# Tuning a minibinder against a bacterial plasmid stabilization protein

Target, a plasmid stabilization protein: MKLKIDKSFHKDIQKIRNASLNKRLVSLIERLKKINSLSELNSVKKLEGTTNSFRIKSGEYRIGLLLENDEIILVRCLPRKDIYKYFP

Starting binder, 66 residues: SKEKIYSALKKLAKTSPASGLAAVALTMIEELQENGSDDPKKIEKAYKKAYKEVKKVIKEEKKEQN

In silico complex, binder last:
């Protein structure tokens, strides 16, 4: 699928110093570019009460994304305790 | 050159403490190219900026070990 990066996601990643998350992000980005549907990922869930907002679990982090016109937009990457304060 | 900087970023994306940041930066540059940015100077500036950003994070990690 086509993958886009929101500026807020870039800012979130700039602050992260977690080696395991960095490694998992590399793999996730490569995977997202190759899949044809988010349903191919076991770690994704749609957020209740939203049209097109999803989250991906990655260890203690959550990745918030939007699905628009079959394109994935990465929006946030925050600790699980913080993600739902700021995403969607 | 763009190809040299691109190769360096890909290498950093595989092995550095900022590998996720490098992968994100590469993806953002790919978006810029796909959206019809035909200005090679703009693309090269984006690669240079991404490279500096990633190297800065690596240097900060090295300092924190002291």
């Amino acid at each position: 699928m086509k993958l886009k990066i929101d500026k807020s996601f870039h800012k979130d990643i700039q602050k992260i110093r977690n080696a395991s998350l960095n490694k998992r992000l590399v793999s996730l980005i490569e995977r997202l570019k190759k899949i044809n549907s988010l349903s191919e990922l076991n770690s994704v869930k749609k957020l209740e009460g939203t049209t097109n907002s999803f989250r991906i679990k990655s260890g203690e982090y959550r990745i918030g994304l939007l699905l628009e016109n079959d394109e994935i937009i990465l929006v946030r990457c925050l600790p699980r305790k913080d993600i739902y304060k700021y995403f969607p | 050159s763009k190809e040299k900087i691109y190769s360096a970023l890909k290498k950093l994306a595989k092995t550095s403490p900022a590998s996720g940041l490098a992968a994100v930066a590469l993806t953002m540059i790919e978006e810029l190219q796909e959206n019809g940015s035909d200005d090679p100077k703009k693309i090269e500036k984006a690669y240079k900026k991404a490279y500096k950003e990633v190297k800065k994070v690596i240097k900060e990690e090295k300092k924190e070990q002291n």

The target site combines a strand (L3 to I5), helical surfaces (including H10, I13, Q14, N22, V26 and K33) and a loop carrying R17. The binder lays helix 2 across the hydrophobic middle, while helix 3 meets the target's H10, Q14 and R17.

All structures and binding outcomes here are computed estimates, and none has been measured. Each trial mutates the binder and compares it with the baseline, the best design so far. Mutations carry forward only when they yield a new baseline.

## S19->P, E34->A, E53->D

Does this variant outperform the starting design? No, it is predicted to underperform badly, with no reliable placement on the target. Alanine gives up E34's salt bridge to target K2, aspartate shortens the side chain that hydrogen-bonds to target H10 and Q14, and proline may strain helix 2. Any of these could contribute.

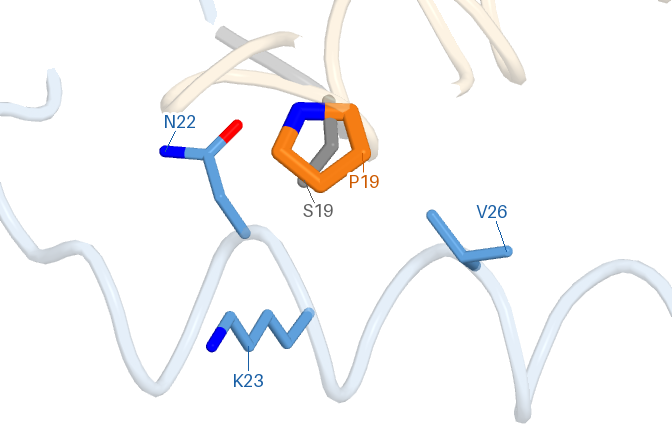
S19->P beside target N22, K23 and V26, with the old side chain gray, the new one orange and target residues blue. In every panel, a dashed line is a polar contact in that particular model; some don't hold up in repeat predictions, and the text doesn't count them.

## A13->G, E53->G

Could these glycines give the binder a tighter hold? No, the predicted hold is looser. Position 53 loses target H10 and Q14, position 13 stops grazing target V26, and binder E61 lets go of target R17. Glycine may also destabilize helices 1 and 3.

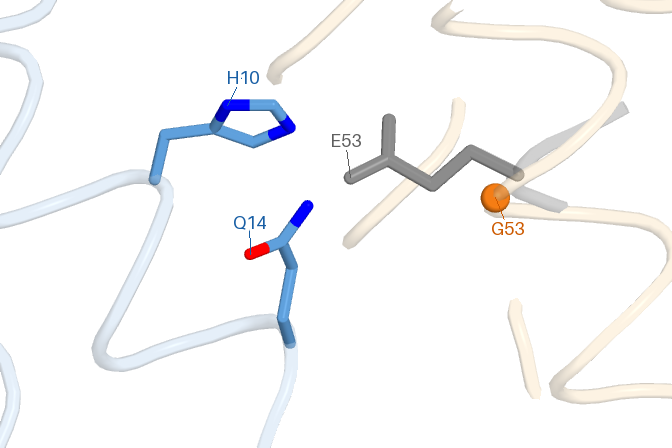
E53->G with target H10 and Q14.

## T27->V, E61->H

Is binding impaired by this pair? No, predicted binding is preserved. Valine keeps threonine's packing against target L3 and I5 but loses its contact with K33. Histidine still touches target R17, and binder E64 takes over the salt bridge, perhaps compensating.

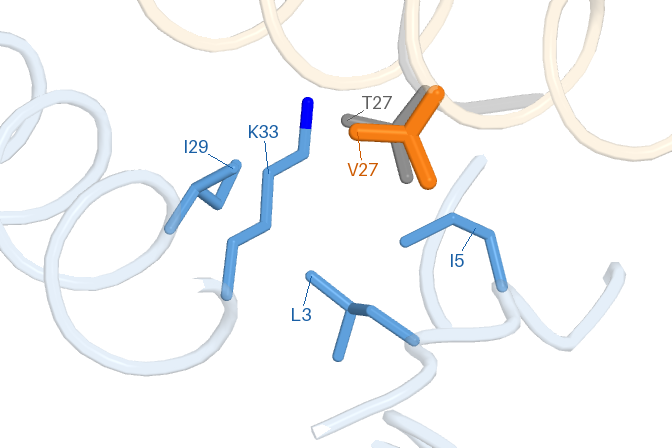
T27->V with target L3, I5, I29 and K33.

## E31->Q, V57->M, E61->M

Does this variant bind more tightly than the baseline? Yes, it is predicted to, and it becomes the new baseline. Glutamine keeps the hydrogen bond to the backbone of target I5. On helix 3, M57 reaches target Q14 as well as R17, while M61 trades a salt bridge for packing along target R17, N18 and A19.

The binder's backbone also gains hydrogen bonds to target N22. Broader coverage by the long, flexible methionines plausibly helps, though no mutation is tested alone.

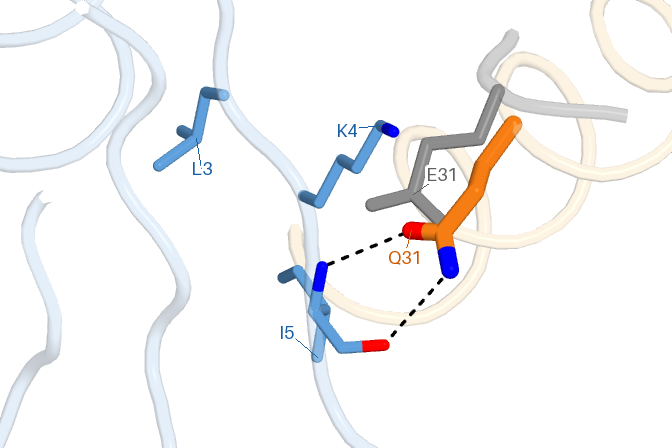
E31->Q with target L3, K4 and I5.

## A18->P, E53->R

How does this pair stack up against the baseline? It falls far behind in predicted binding, and its position on the target is uncertain. Proline constrains the loop before helix 2, where alanine only brushed target N22. Arginine replaces the hydrogen-bond partner of target H10 and Q14 with a bulkier, positive group.

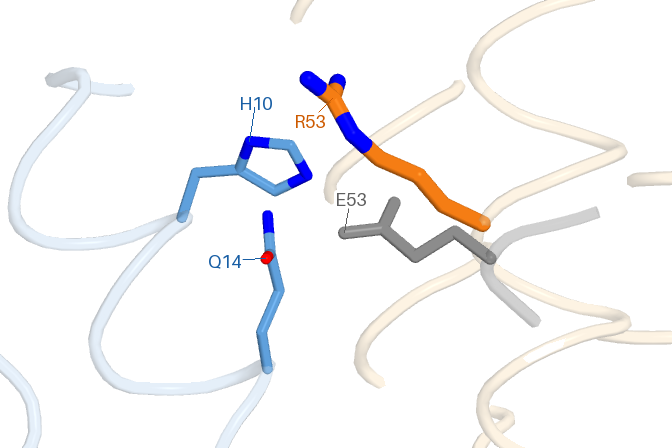
E53->R with target H10 and Q14.

## A18->F, M28->E, E30->I

Where does this variant stand relative to the baseline? Far behind, by prediction, with no dependable bound arrangement. Glutamate puts a charge where M28 packed against target I5 and H10, and isoleucine cannot keep E30's salt bridge to target K33. Phenylalanine adds bulk near target N22.

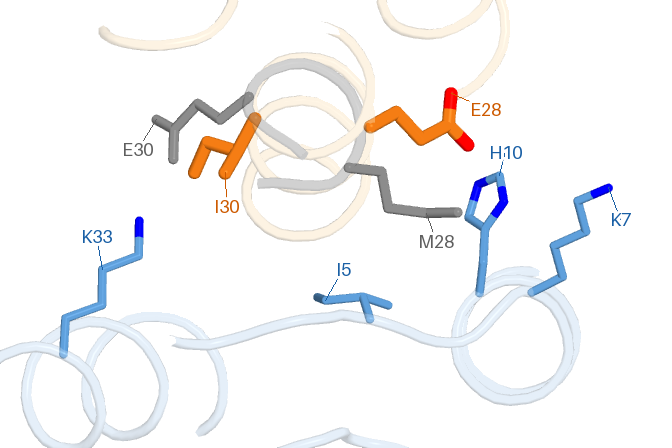
E30->I and M28->E laid onto the earlier design's pose, with target I5, K7, H10 and K33.

## A8->K, T27->V

Does this variant outperform the baseline? No, they are predicted to perform alike. Position 8, on helix 1, makes no lasting target contact before or after. Valine, similar in shape to threonine, packs against target I5 just as T27 does, though binder A23 loses target V26.

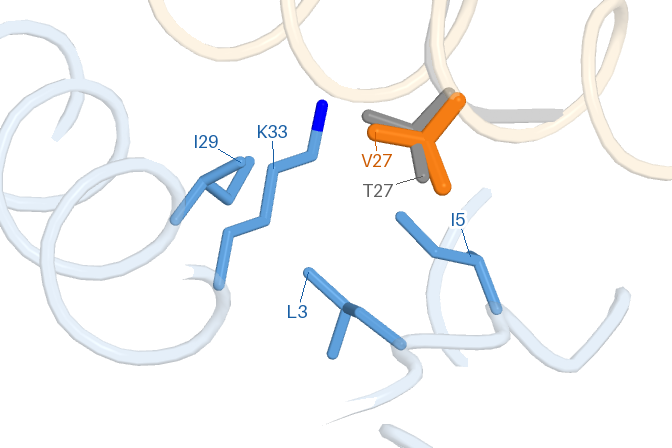
T27->V with target L3, I5, I29 and K33.

## G20->P, L21->G, E60->Q

Could these mutations tighten the hold? No, the predicted hold is much looser, and no convincing complex emerges. The backbone at binder positions 20 and 21 hydrogen-bonds to target N22, and proline, lacking an amide hydrogen, may disrupt that arrangement. Glycine removes the leucine that packed against target I13, and glutamine forfeits a salt bridge to target R17.

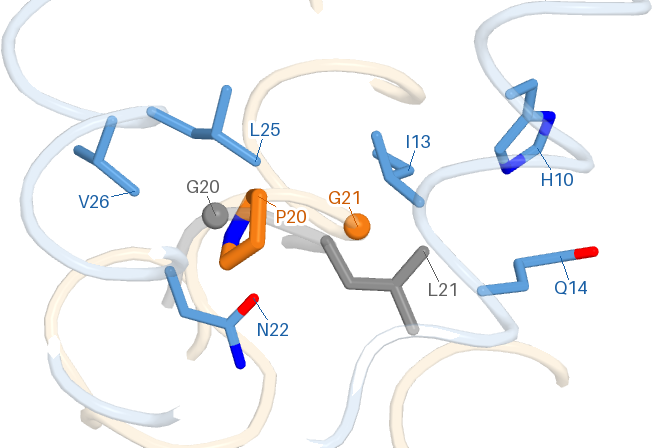
G20->P and L21->G with target H10, I13, Q14, N22, L25 and V26.

## L21->S, E53->F, E64->D

Is binding impaired here? Yes, the prediction is for weaker binding. Serine keeps the backbone hydrogen bond to target N22 but loses the packing against I13. Phenylalanine touches target Q14 without glutamate's hydrogen bonds, and the shorter D64 loses target R17.

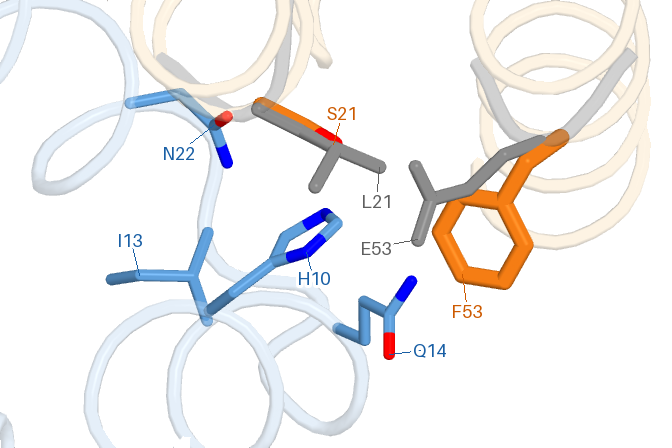
L21->S and E53->F with target H10, I13, Q14 and N22.

## G20->L, Q31->I, M61->N

Does this variant bind more tightly? No, predicted binding is far weaker, and its placement is unreliable. Leucine may crowd the spot where G20 lies close to target N22. Isoleucine cannot supply Q31's side-chain hydrogen bond to target I5, and asparagine offers the target's R17 loop less surface than methionine.

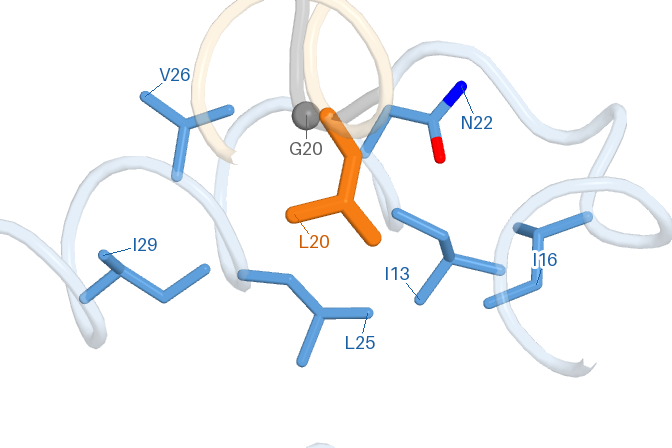
G20->L with target I13, I16, N22, L25, V26 and I29.

## E34->R, E53->K, E60->V

How do these mutations stack up against the baseline? They come out roughly level in predicted binding. R34 exchanges the salt bridge with target K2 for a hydrogen bond to the backbone of target L3. V60 still touches target R17, which now pairs with binder E64. K53 only skims target H10 and Q14, so E53's hydrogen bonds appear dispensable in this combination.

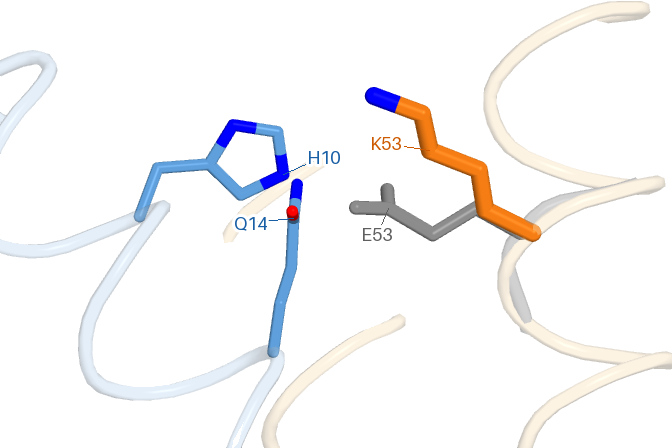
E53->K with target H10 and Q14.

## A23->S, M28->T

Where does this pair stand? Behind the baseline in predicted binding. Serine keeps alanine's contact with target V26, but threonine hardly reaches target I5 and H10, where methionine packed. That lost reach is the likelier cause.

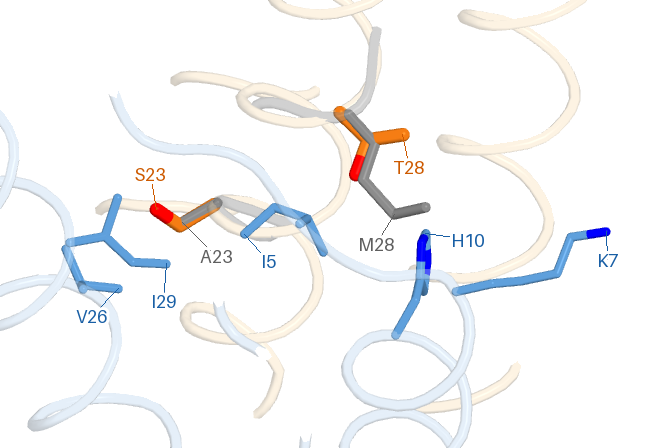
M28->T and A23->S with target I5, K7, H10, V26 and I29.

## S19->V, E60->T

Does this variant outperform the baseline? No, it is predicted to underperform. Valine packs against target N22 and V26, which serine only grazed, while threonine touches target R17 without a salt bridge. Either the added bulk or the lost charge could be costly.

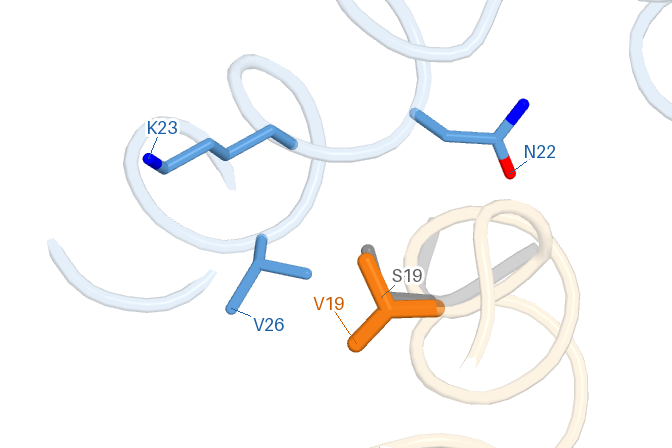
S19->V with target N22, K23 and V26.

## M28->Q, Q31->M, E34->N

Could this trio give a tighter hold? No, the predicted hold is far looser, with no trustworthy fit to the target. Three neighboring helix 2 contacts change together. Position 28 turns polar beside target I5 and H10, position 31 loses the amide that bonded to I5's backbone, and position 34 loses the charge that paired with target K2.

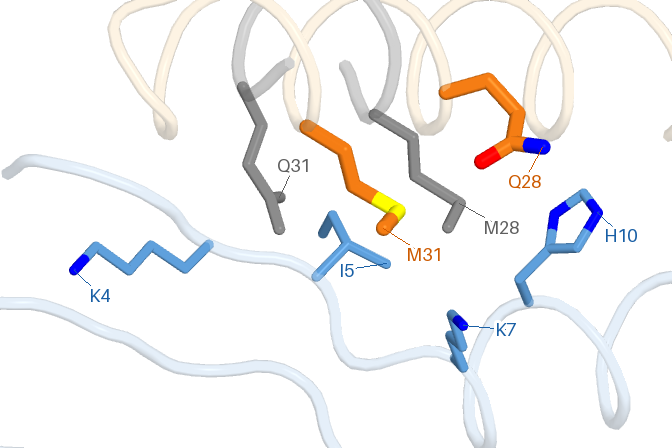
Q31->M and M28->Q with target K4, I5, K7 and H10.

## S19->G, T27->V

Is binding impaired by this pair? Not at all: predicted binding is enhanced, giving a new baseline. Valine packs against target L3 as well as I5, while glycine, like serine, sits lightly against target N22 and V26. Both earlier variants with T27->V came out level, which hints that the smaller residue at 19 matters, alone or together with valine.

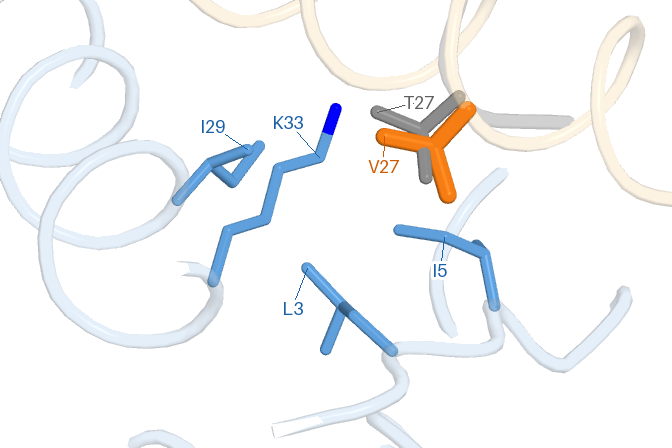
T27->V with target L3, I5, I29 and K33.

## E34->D, S37->E, E64->L

Does this variant bind more tightly? Yes, it is predicted to, and it takes over as the baseline. Aspartate retains the salt bridge to target K2, and leucine packs against target R17 as glutamate did. Loop position 37 stays out of steady contact. The contacts alone do not explain the gain.

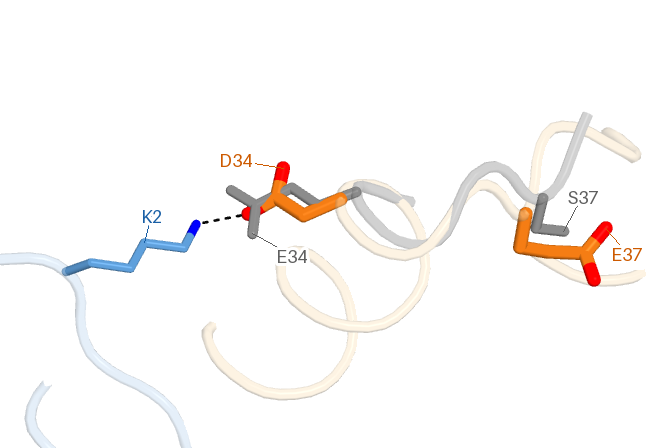
E34->D and S37->E with target K2.

## G19->I, M61->S

How does this pair stack up? It lands far behind the baseline in predicted binding. Serine gives up methionine's packing along target R17, N18 and A19, only grazing R17. Isoleucine adds packing against target N22 and V26, but, as with valine, extra contact at position 19 accompanies a poorer result.

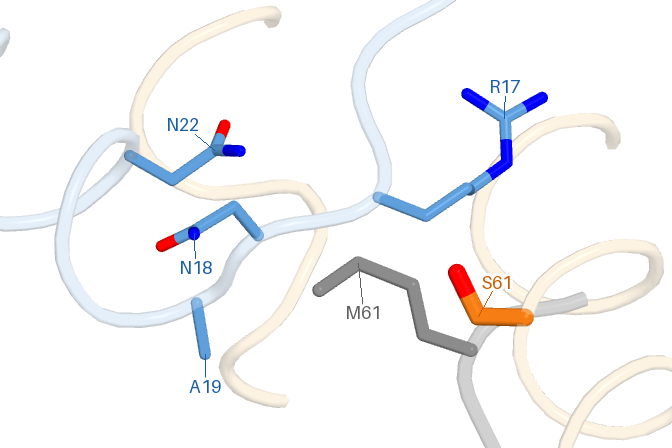
M61->S with target R17, N18, A19 and N22.

## The final design

The best design carries S19->G, T27->V, E31->Q, E34->D, S37->E, V57->M, E61->M and E64->L. It is predicted to bind far better than the start, with a confidently modelled interface.

Final sequence: SKEKIYSALKKLAKTSPAGGLAAVALVMIEQLQDNGEDDPKKIEKAYKKAYKEVKKMIKEMKKLQN

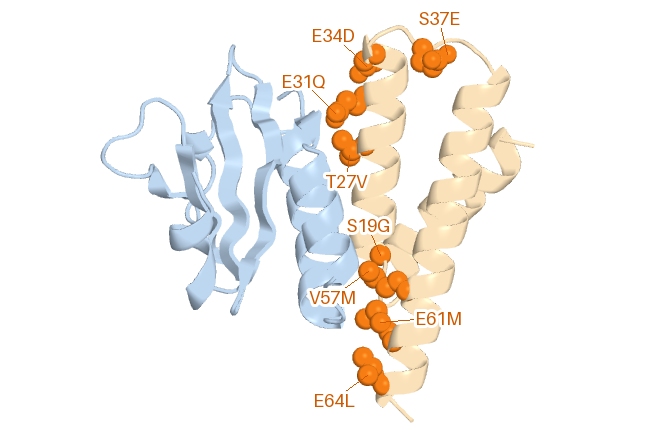
The final complex, with the target pale blue, the binder pale orange and side chains that differ from the start as orange spheres.

## What this target wants

The predictions favor a hydrophobic face on binder helix 2: L21 against target I13, A23 against V26, V24 against I5, F9, H10 and L25, V27 against L3 and I5, and M28 against I5 and H10. They also favor glycines at binder positions 19 and 20, where the backbone approaches target N22.

Around that core, the favored design uses polar partners: binder Q31 for the backbone of target I5, E30 for K33, D34 for K2, and E53 for H10 and Q14. Positions 34 and 53 can change in at least one combination. On helix 3, the predictions favor long nonpolar side chains at 57, 61 and 64 around target R17, with E60 supplying a salt bridge.

They disfavor prolines at binder positions 18 to 20, bulk at 19 or 20, polar residues at 28, and short side chains at 21 or 61. Because every trial combines mutations, each preference remains an inference.